# Tuning a minibinder against a Knr4/Smi1-like domain

The target is a Knr4/Smi1-like domain-containing protein from Tenacibaculum, possibly just one domain of it: MQLLKDYEAKKNISFPIVYIDFFSKYQKKLPHGLVGTDVFNGVEDLNLWAKELLNENNVKDFLREDDFVFMMHQGYMFWYFKISGDENPMVYSYFEGDLKPKDRGKLKYFLAEYI

The starting design is a 68-residue minibinder: SLSGLSKRELRKVKRNMAREMVRIAVDFGFTREEALRLLIEFFREFGQLEPPVAIRRFPEFAEWRAQQ

Predicted structure:
Amino acid sequence: MQLLKDYEAKKNISFPIVYIDFFSKYQKKLPHGLVGTDVFNGVEDLNLWAKELLNENNVKDFLREDDFVFMMHQGYMFWYFKISGDENPMVYSYFEGDLKPKDRGKLKYFLAEYI
Amino acid sequence: SLSGLSKRELRKVKRNMAREMVRIAVDFGFTREEALRLLIEFFREFGQLEPPVAIRRFPEFAEWRAQQ
């Protein structure tokens, strides 16, 4: 929890309550459905790693400053949401070979598939 | 051993591993979307294997899933 609060203060943002609740429940015990996924161990770095993937694929960087990449699988695909004040935002995905992100449903619904 | 790689180098190795695994799955008849789900399922089942091991074992997993 302190990691997220420190990040919020540093970036002057507020995480969605759905994300805070998810982080609080599972930070110390990764859900089985997320084995092999970078989720909690890369909180400060995942946006940079996602941009590296886009650059390597010659895809225009579509990530805005209010986009937060919260999951990445094997450096090959990532998921993000917009930090906008919505407590249960839409999730978007990108994987190598796509030209643009795809909608994956609201964050609470999306996370339920993996928990 | 991957212990001497920088974090960036390791990410690139994992990315190349994922590219290979997707190609293997597509060769067994999966779509790209299905292949990505198979990658997630594979690591869920077997843990975070080293890239050479994952590449070696994935074909049997993909073949088995193609028959289900």

Two binder helices lie against the target. The first faces Trp49, Gln74, Tyr76 and the acidic Glu52, Glu56 and Glu96. The second runs across His73, Met77, Trp79 and Phe95, and the loop after it reaches Gln74.

Every structure and binding effect here is a prediction, not a measurement. Each trial makes one mutation in the parent, the best design so far, and the parent stays unless beaten.

## Phe43→Leu

Is the Phe43→Leu variant a stronger binder? No, it is predicted to be far weaker. In the parent, this second-helix ring rests against the target's His73 and Gln74. Leucine yields no reliable model of the complex, perhaps because it cannot replace that broad, flat surface.

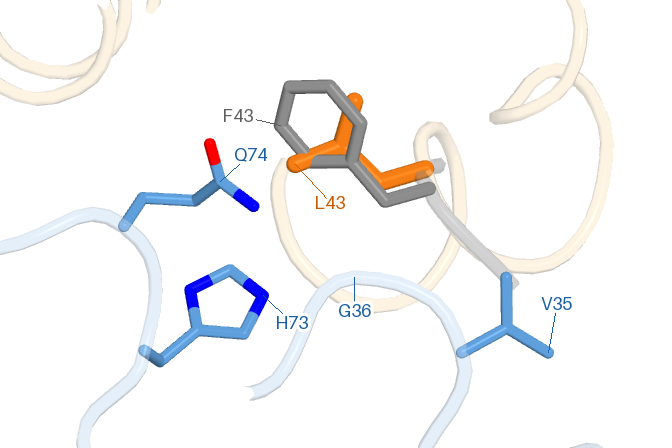
Phe43→Leu near the target's His73 and Gln74, with the old side chain gray, the new one orange and target residues blue. Dashes in these pictures mark polar contacts in a single prediction; the description keeps to bonds found in a majority of the models.

## Arg37→Phe

Is Arg37→Phe likely to strengthen binding? No, it probably weakens it greatly. Arg37, on the second helix, has no lasting contact with the target, yet the variant cannot be placed with confidence. Direct contacts don't explain this.

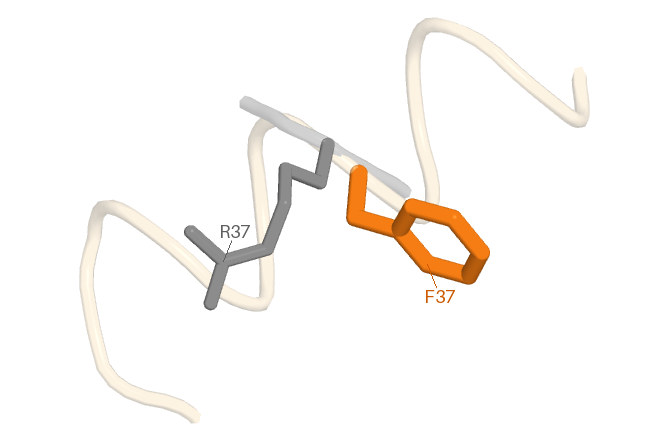
Arg37→Phe, with no target residue close enough to draw.

## Gln48→Asp

What outcome should we expect from Gln48→Asp? Binding is likely much impaired. The binder's loop residue Gln48 hydrogen-bonds to the target's Gln74, while the variant has no dependable pose. Aspartate is shorter, charged and unable to donate a hydrogen bond, so it may be a poor partner.

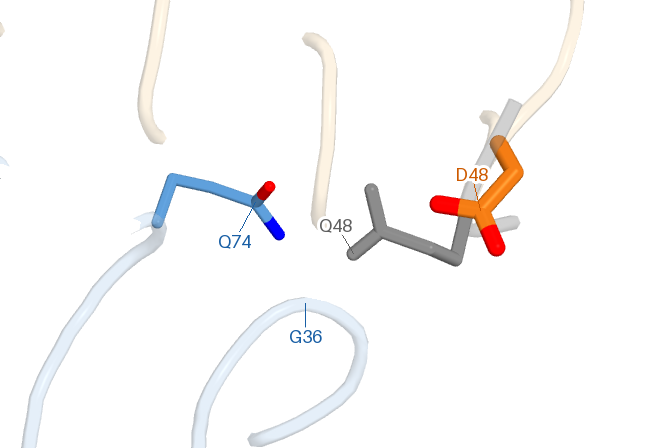
Gln48→Asp beside the target's Gly36 and Gln74.

## Gln48→Leu

How does the Gln48→Leu variant bind compared with the parent? Far more weakly, by prediction. Leucine is near glutamine in size but cannot hydrogen-bond to the target's Gln74, and again no convincing complex emerges. Bulk alone seems insufficient.

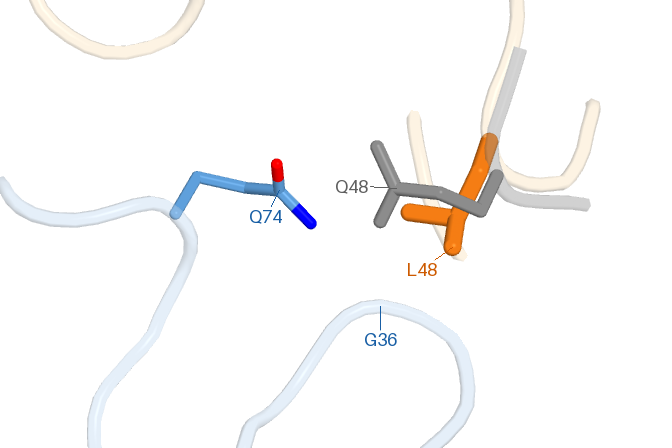
Gln48→Leu beside the target's Gly36 and Gln74.

## Leu39→Gln

Would Leu39→Gln tighten or loosen the grip? It is expected to loosen it sharply. Leu39, on the second helix, only grazes the target's His73, whereas glutamine sits against Tyr76 and hydrogen-bonds to it. Elsewhere, the binder's Lys7 gains the target's Asp45 and Trp49, but its Met17 leaves Gln74 and its Arg19 stops packing against Glu96. Leucine may be a hydrophobic support that keeps the helices seated.

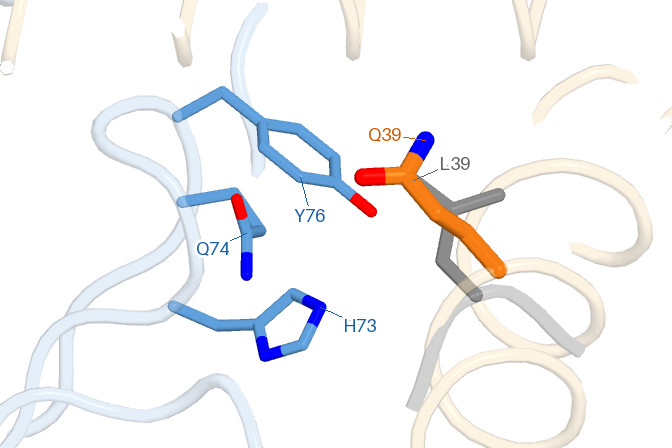
Leu39→Gln with the target's His73, Gln74 and Tyr76.

## Lys12→Ser

What is the net effect of Lys12→Ser? A large predicted loss in binding. Lys12, on the first helix, makes no persistent target contact, but with serine the pose becomes uncertain. Its positive charge may complement the target's nearby Glu56 from a distance.

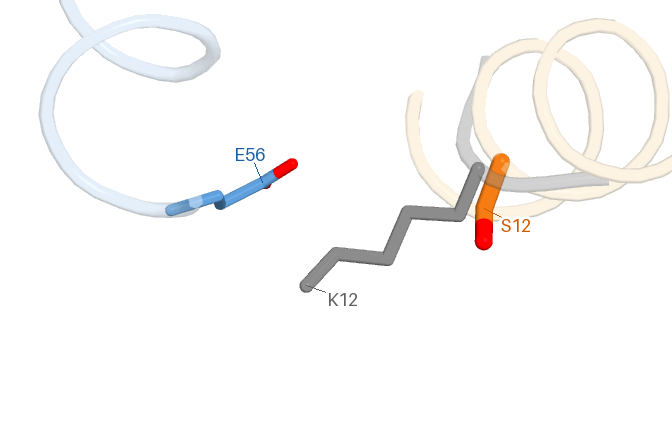
Lys12→Ser near the target's Glu56.

## Lys12→Tyr

Does Lys12→Tyr make a stronger binder? No, the prediction is weaker. Unlike lysine, tyrosine lies against the target's Glu56 and hydrogen-bonds to it. The binder's Lys7 also pairs with Asp45, but its Arg19 and Ile40 lose packing against Glu96 and Met77, respectively. As with serine, the missing charge may be the cost.

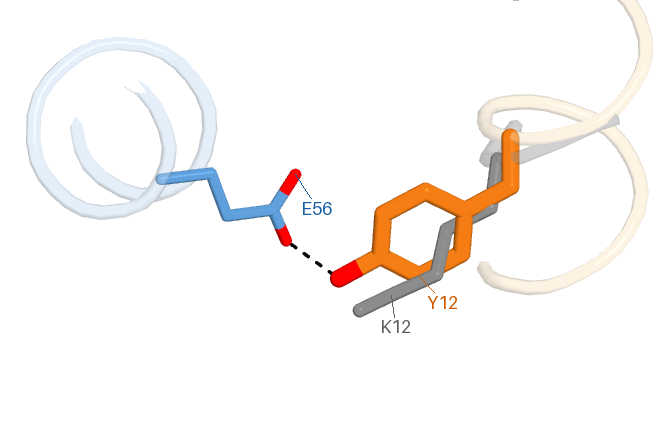
Lys12→Tyr near the target's Glu56.

## Leu36→Gln

Is Leu36→Gln likely to strengthen binding? Yes, likely. Leu36, on the second helix, nestles against the target's Tyr76, Met77 and Phe95. Glutamine keeps that packing and adds a hydrogen bond to the Glu96 backbone, while the binder's Lys7 gains a salt bridge to Asp45. An amide plausibly suits a hydrophobic patch with a polar rim. This variant becomes the parent.

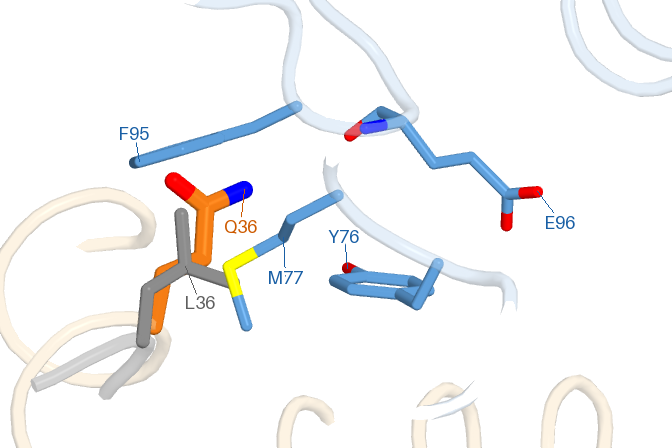
Leu36→Gln among the target's Tyr76, Met77, Phe95 and Glu96.

## Phe43→Leu with Gln36 in place

What should we expect from Phe43→Leu in the new parent? Binding is likely much impaired here too. Leucine still touches the target's His73 and Gln74, but the binder's Met17 and Gln48 both lose hold of Gln74. The ring may organize the contacts around that residue.

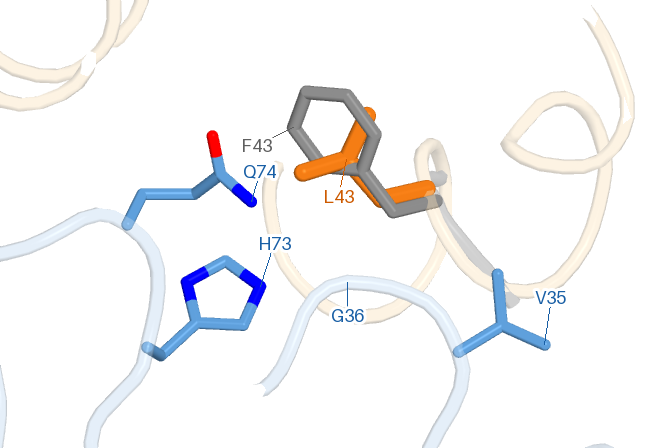
Phe43→Leu with the target's Val35, Gly36, His73 and Gln74.

## Gln48→Trp

How does the Gln48→Trp variant compare? It is modelled to bind more weakly than the parent. The hydrogen bond to the target's Gln74 disappears, and the large indole merely brushes Val35, apparently too little to compensate.

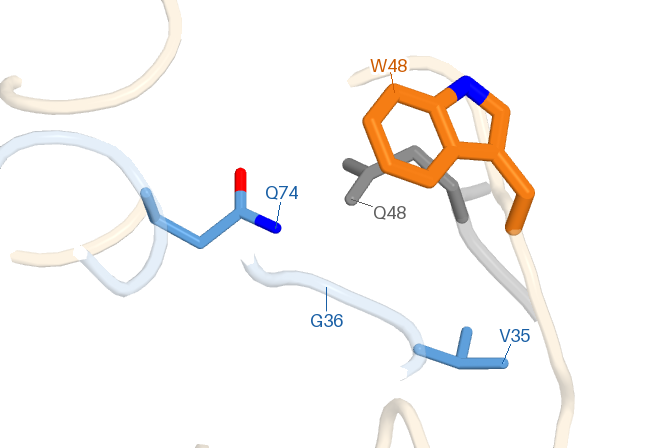
Gln48→Trp near the target's Val35, Gly36 and Gln74.

## Leu39→Lys

Would Leu39→Lys tighten or loosen the grip? It probably loosens it severely. In this parent, Leu39 leans on the target's Tyr76, and lysine leaves no trustworthy pose. Together with the glutamine result, this suggests the position needs to stay nonpolar.

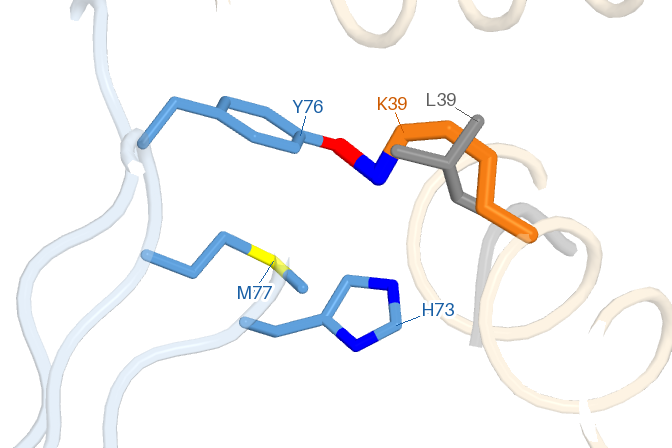
Leu39→Lys near the target's His73, Tyr76 and Met77.

## Glu33→Asp

What does Glu33→Asp do to binding overall? No net effect is predicted. The shorter acid keeps the second helix's salt bridge to the target's Lys102 but sits near the like-charged Asp98. The binder's Arg32 loses Gly97 and Asp98, and its Gln36 comes off Tyr76. The retained charge pairing may be what matters.

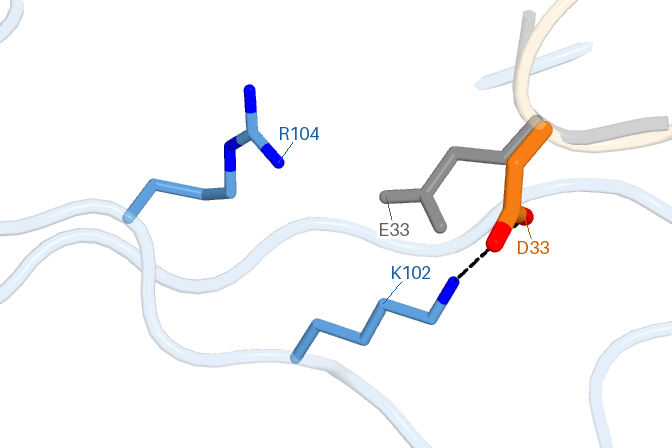
Glu33→Asp facing the target's Lys102 and Arg104.

## Ile40→Leu

Is the Ile40→Leu variant a stronger binder? No, it is expected to bind about as well. From the second helix, isoleucine touches the target's His73, Met77 and Trp79, while leucine keeps only His73. The binder's Arg19, Val22 and Gln36 also lose packing against Tyr76. The contacts don't explain why this costs so little.

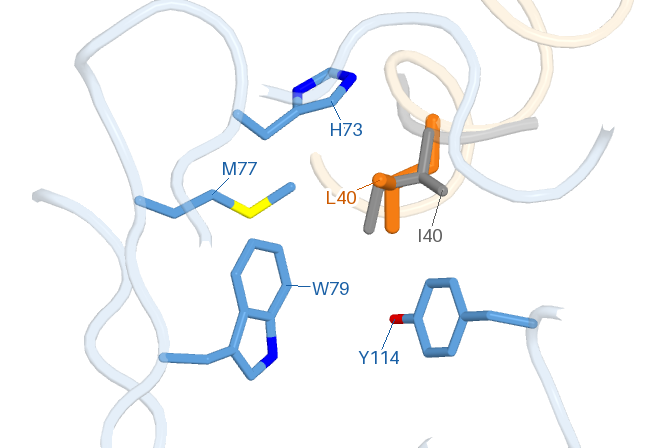
Ile40→Leu with the target's His73, Met77, Trp79 and Tyr114.

## Arg19→Met

Is Arg19→Met likely to strengthen binding? Yes, likely by a large margin. Arg19, on the first helix, forms salt bridges with the target's Glu56 and Glu96 and packs against Tyr76 and Glu96. Methionine keeps only the packing.

The helix's other contacts shift: Arg8 meets the target's Glu52, and Arg11 gains Glu56 and Met72. Meanwhile, the binder's Arg15 loses its hydrogen bond to Gly75, its Val22 leaves Tyr76 and its Arg32 leaves Gly97. Methionine may cover the tyrosine without the cost of burying a charge, leaving the acids to neighboring arginines. This variant becomes the parent, carrying Gln36 forward.

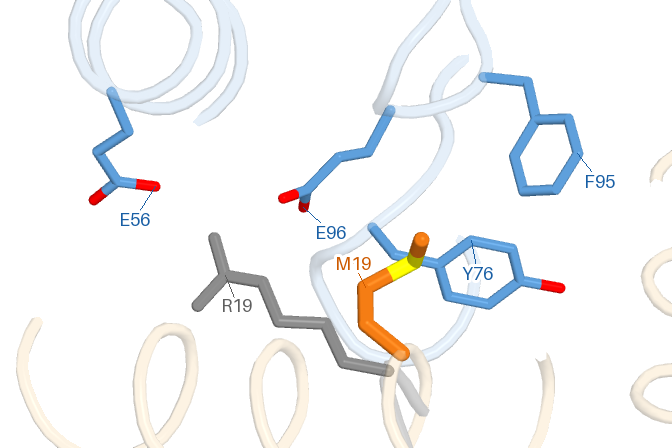
Arg19→Met among the target's Glu56, Tyr76, Phe95 and Glu96.

## Phe43→Ile

What is the expected outcome of Phe43→Ile? Likely impaired binding. Isoleucine keeps the target's Gln74 but trades His73 for Val35. The binder's Arg11 loses Glu56, Met72 and Gly75, while its Arg8 and Lys12 take up Glu56 and its Met19 reaches Phe95. Like leucine, isoleucine seems a poor stand-in for the ring.

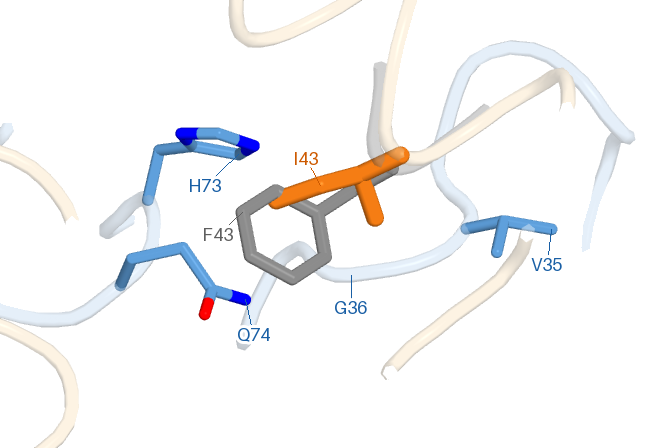
Phe43→Ile with the target's Val35, Gly36, His73 and Gln74.

## Met17→Thr

How does the Met17→Thr variant bind? About as the parent does, by prediction. Met17, on the first helix, touches the target's Gln74, and the shorter threonine makes no stable target contact. That contact appears dispensable by itself.

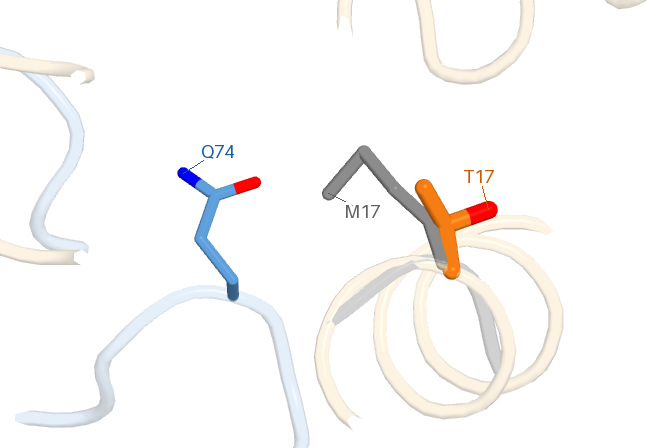
Met17→Thr near the target's Gln74.

## Gln48→Met

Would Gln48→Met tighten or loosen the grip? Loosen it, probably. Methionine rests on the target's Gly36 instead of hydrogen-bonding to Gln74. The binder's Arg8 gains Glu56 and its Arg44 gains His32, but its Lys7 leaves Trp49 and its Arg11 loses Glu56 and Met72. Again, packing apparently cannot replace the amide.

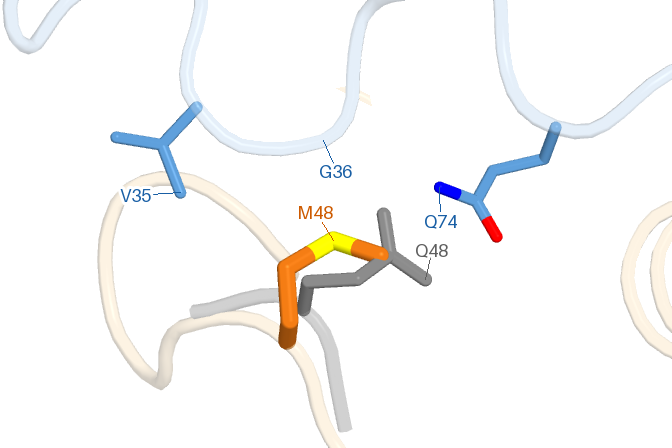
Gln48→Met near the target's Val35, Gly36 and Gln74.

## Arg11→Met

What is the net effect of Arg11→Met? Essentially none is predicted. Methionine preserves this first-helix position's packing against the target's Trp49, Met72 and Gly75. It gives up salt bridges to Glu52 and Glu56 and a hydrogen bond to the Gly75 backbone. The binder's Lys12 picks up Glu56, which may soften the loss.

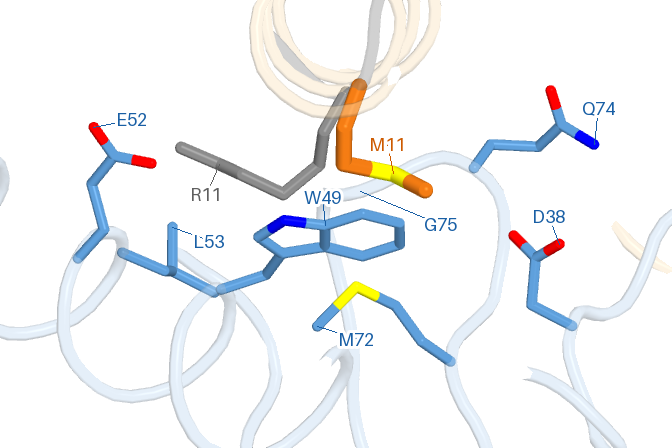
Arg11→Met with the target's Trp49, Glu52, Met72 and Gly75.

## What this target wants

The best design carries Leu36→Gln and Arg19→Met, and is predicted to bind far better than the start, with a confidently modelled interface: SLSGLSKRELRKVKRNMAMEMVRIAVDFGFTREEAQRLLIEFFREFGQLEPPVAIRRFPEFAEWRAQQ

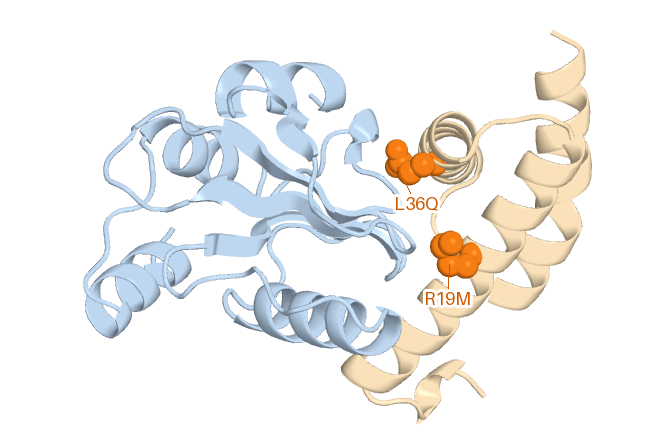
The final complex, with the target pale blue, the binder pale orange and side chains that differ from the start as orange spheres.

Around the target's Tyr76, the predictions favor methionine at binder position 19, nonpolar leucine at 39 and glutamine at 36. In the final model, Gln36 packs against Tyr76, Met77 and Phe95, with its hydrogen bond now going to Tyr76. Around the target's His73 and Gln74, they favor an aromatic ring at binder position 43 and glutamine's hydrogen-bonding amide at 48.

The target's acidic patch is met by the binder's Lys7, Arg8, Arg11 and Arg15, although methionine serves about as well at 11. Either acid at 33 pairs with the target's Lys102, and threonine at 17 or leucine at 40 is tolerated.

The predictions argue against aliphatic replacements at 43, polar residues at 39 and losing the amide at 48. They also favor keeping Lys12 and Arg37, despite their lack of steady target contacts. A new hydrogen bond is no guarantee of a predicted gain, and a salt bridge can be worth giving up when the packing stays.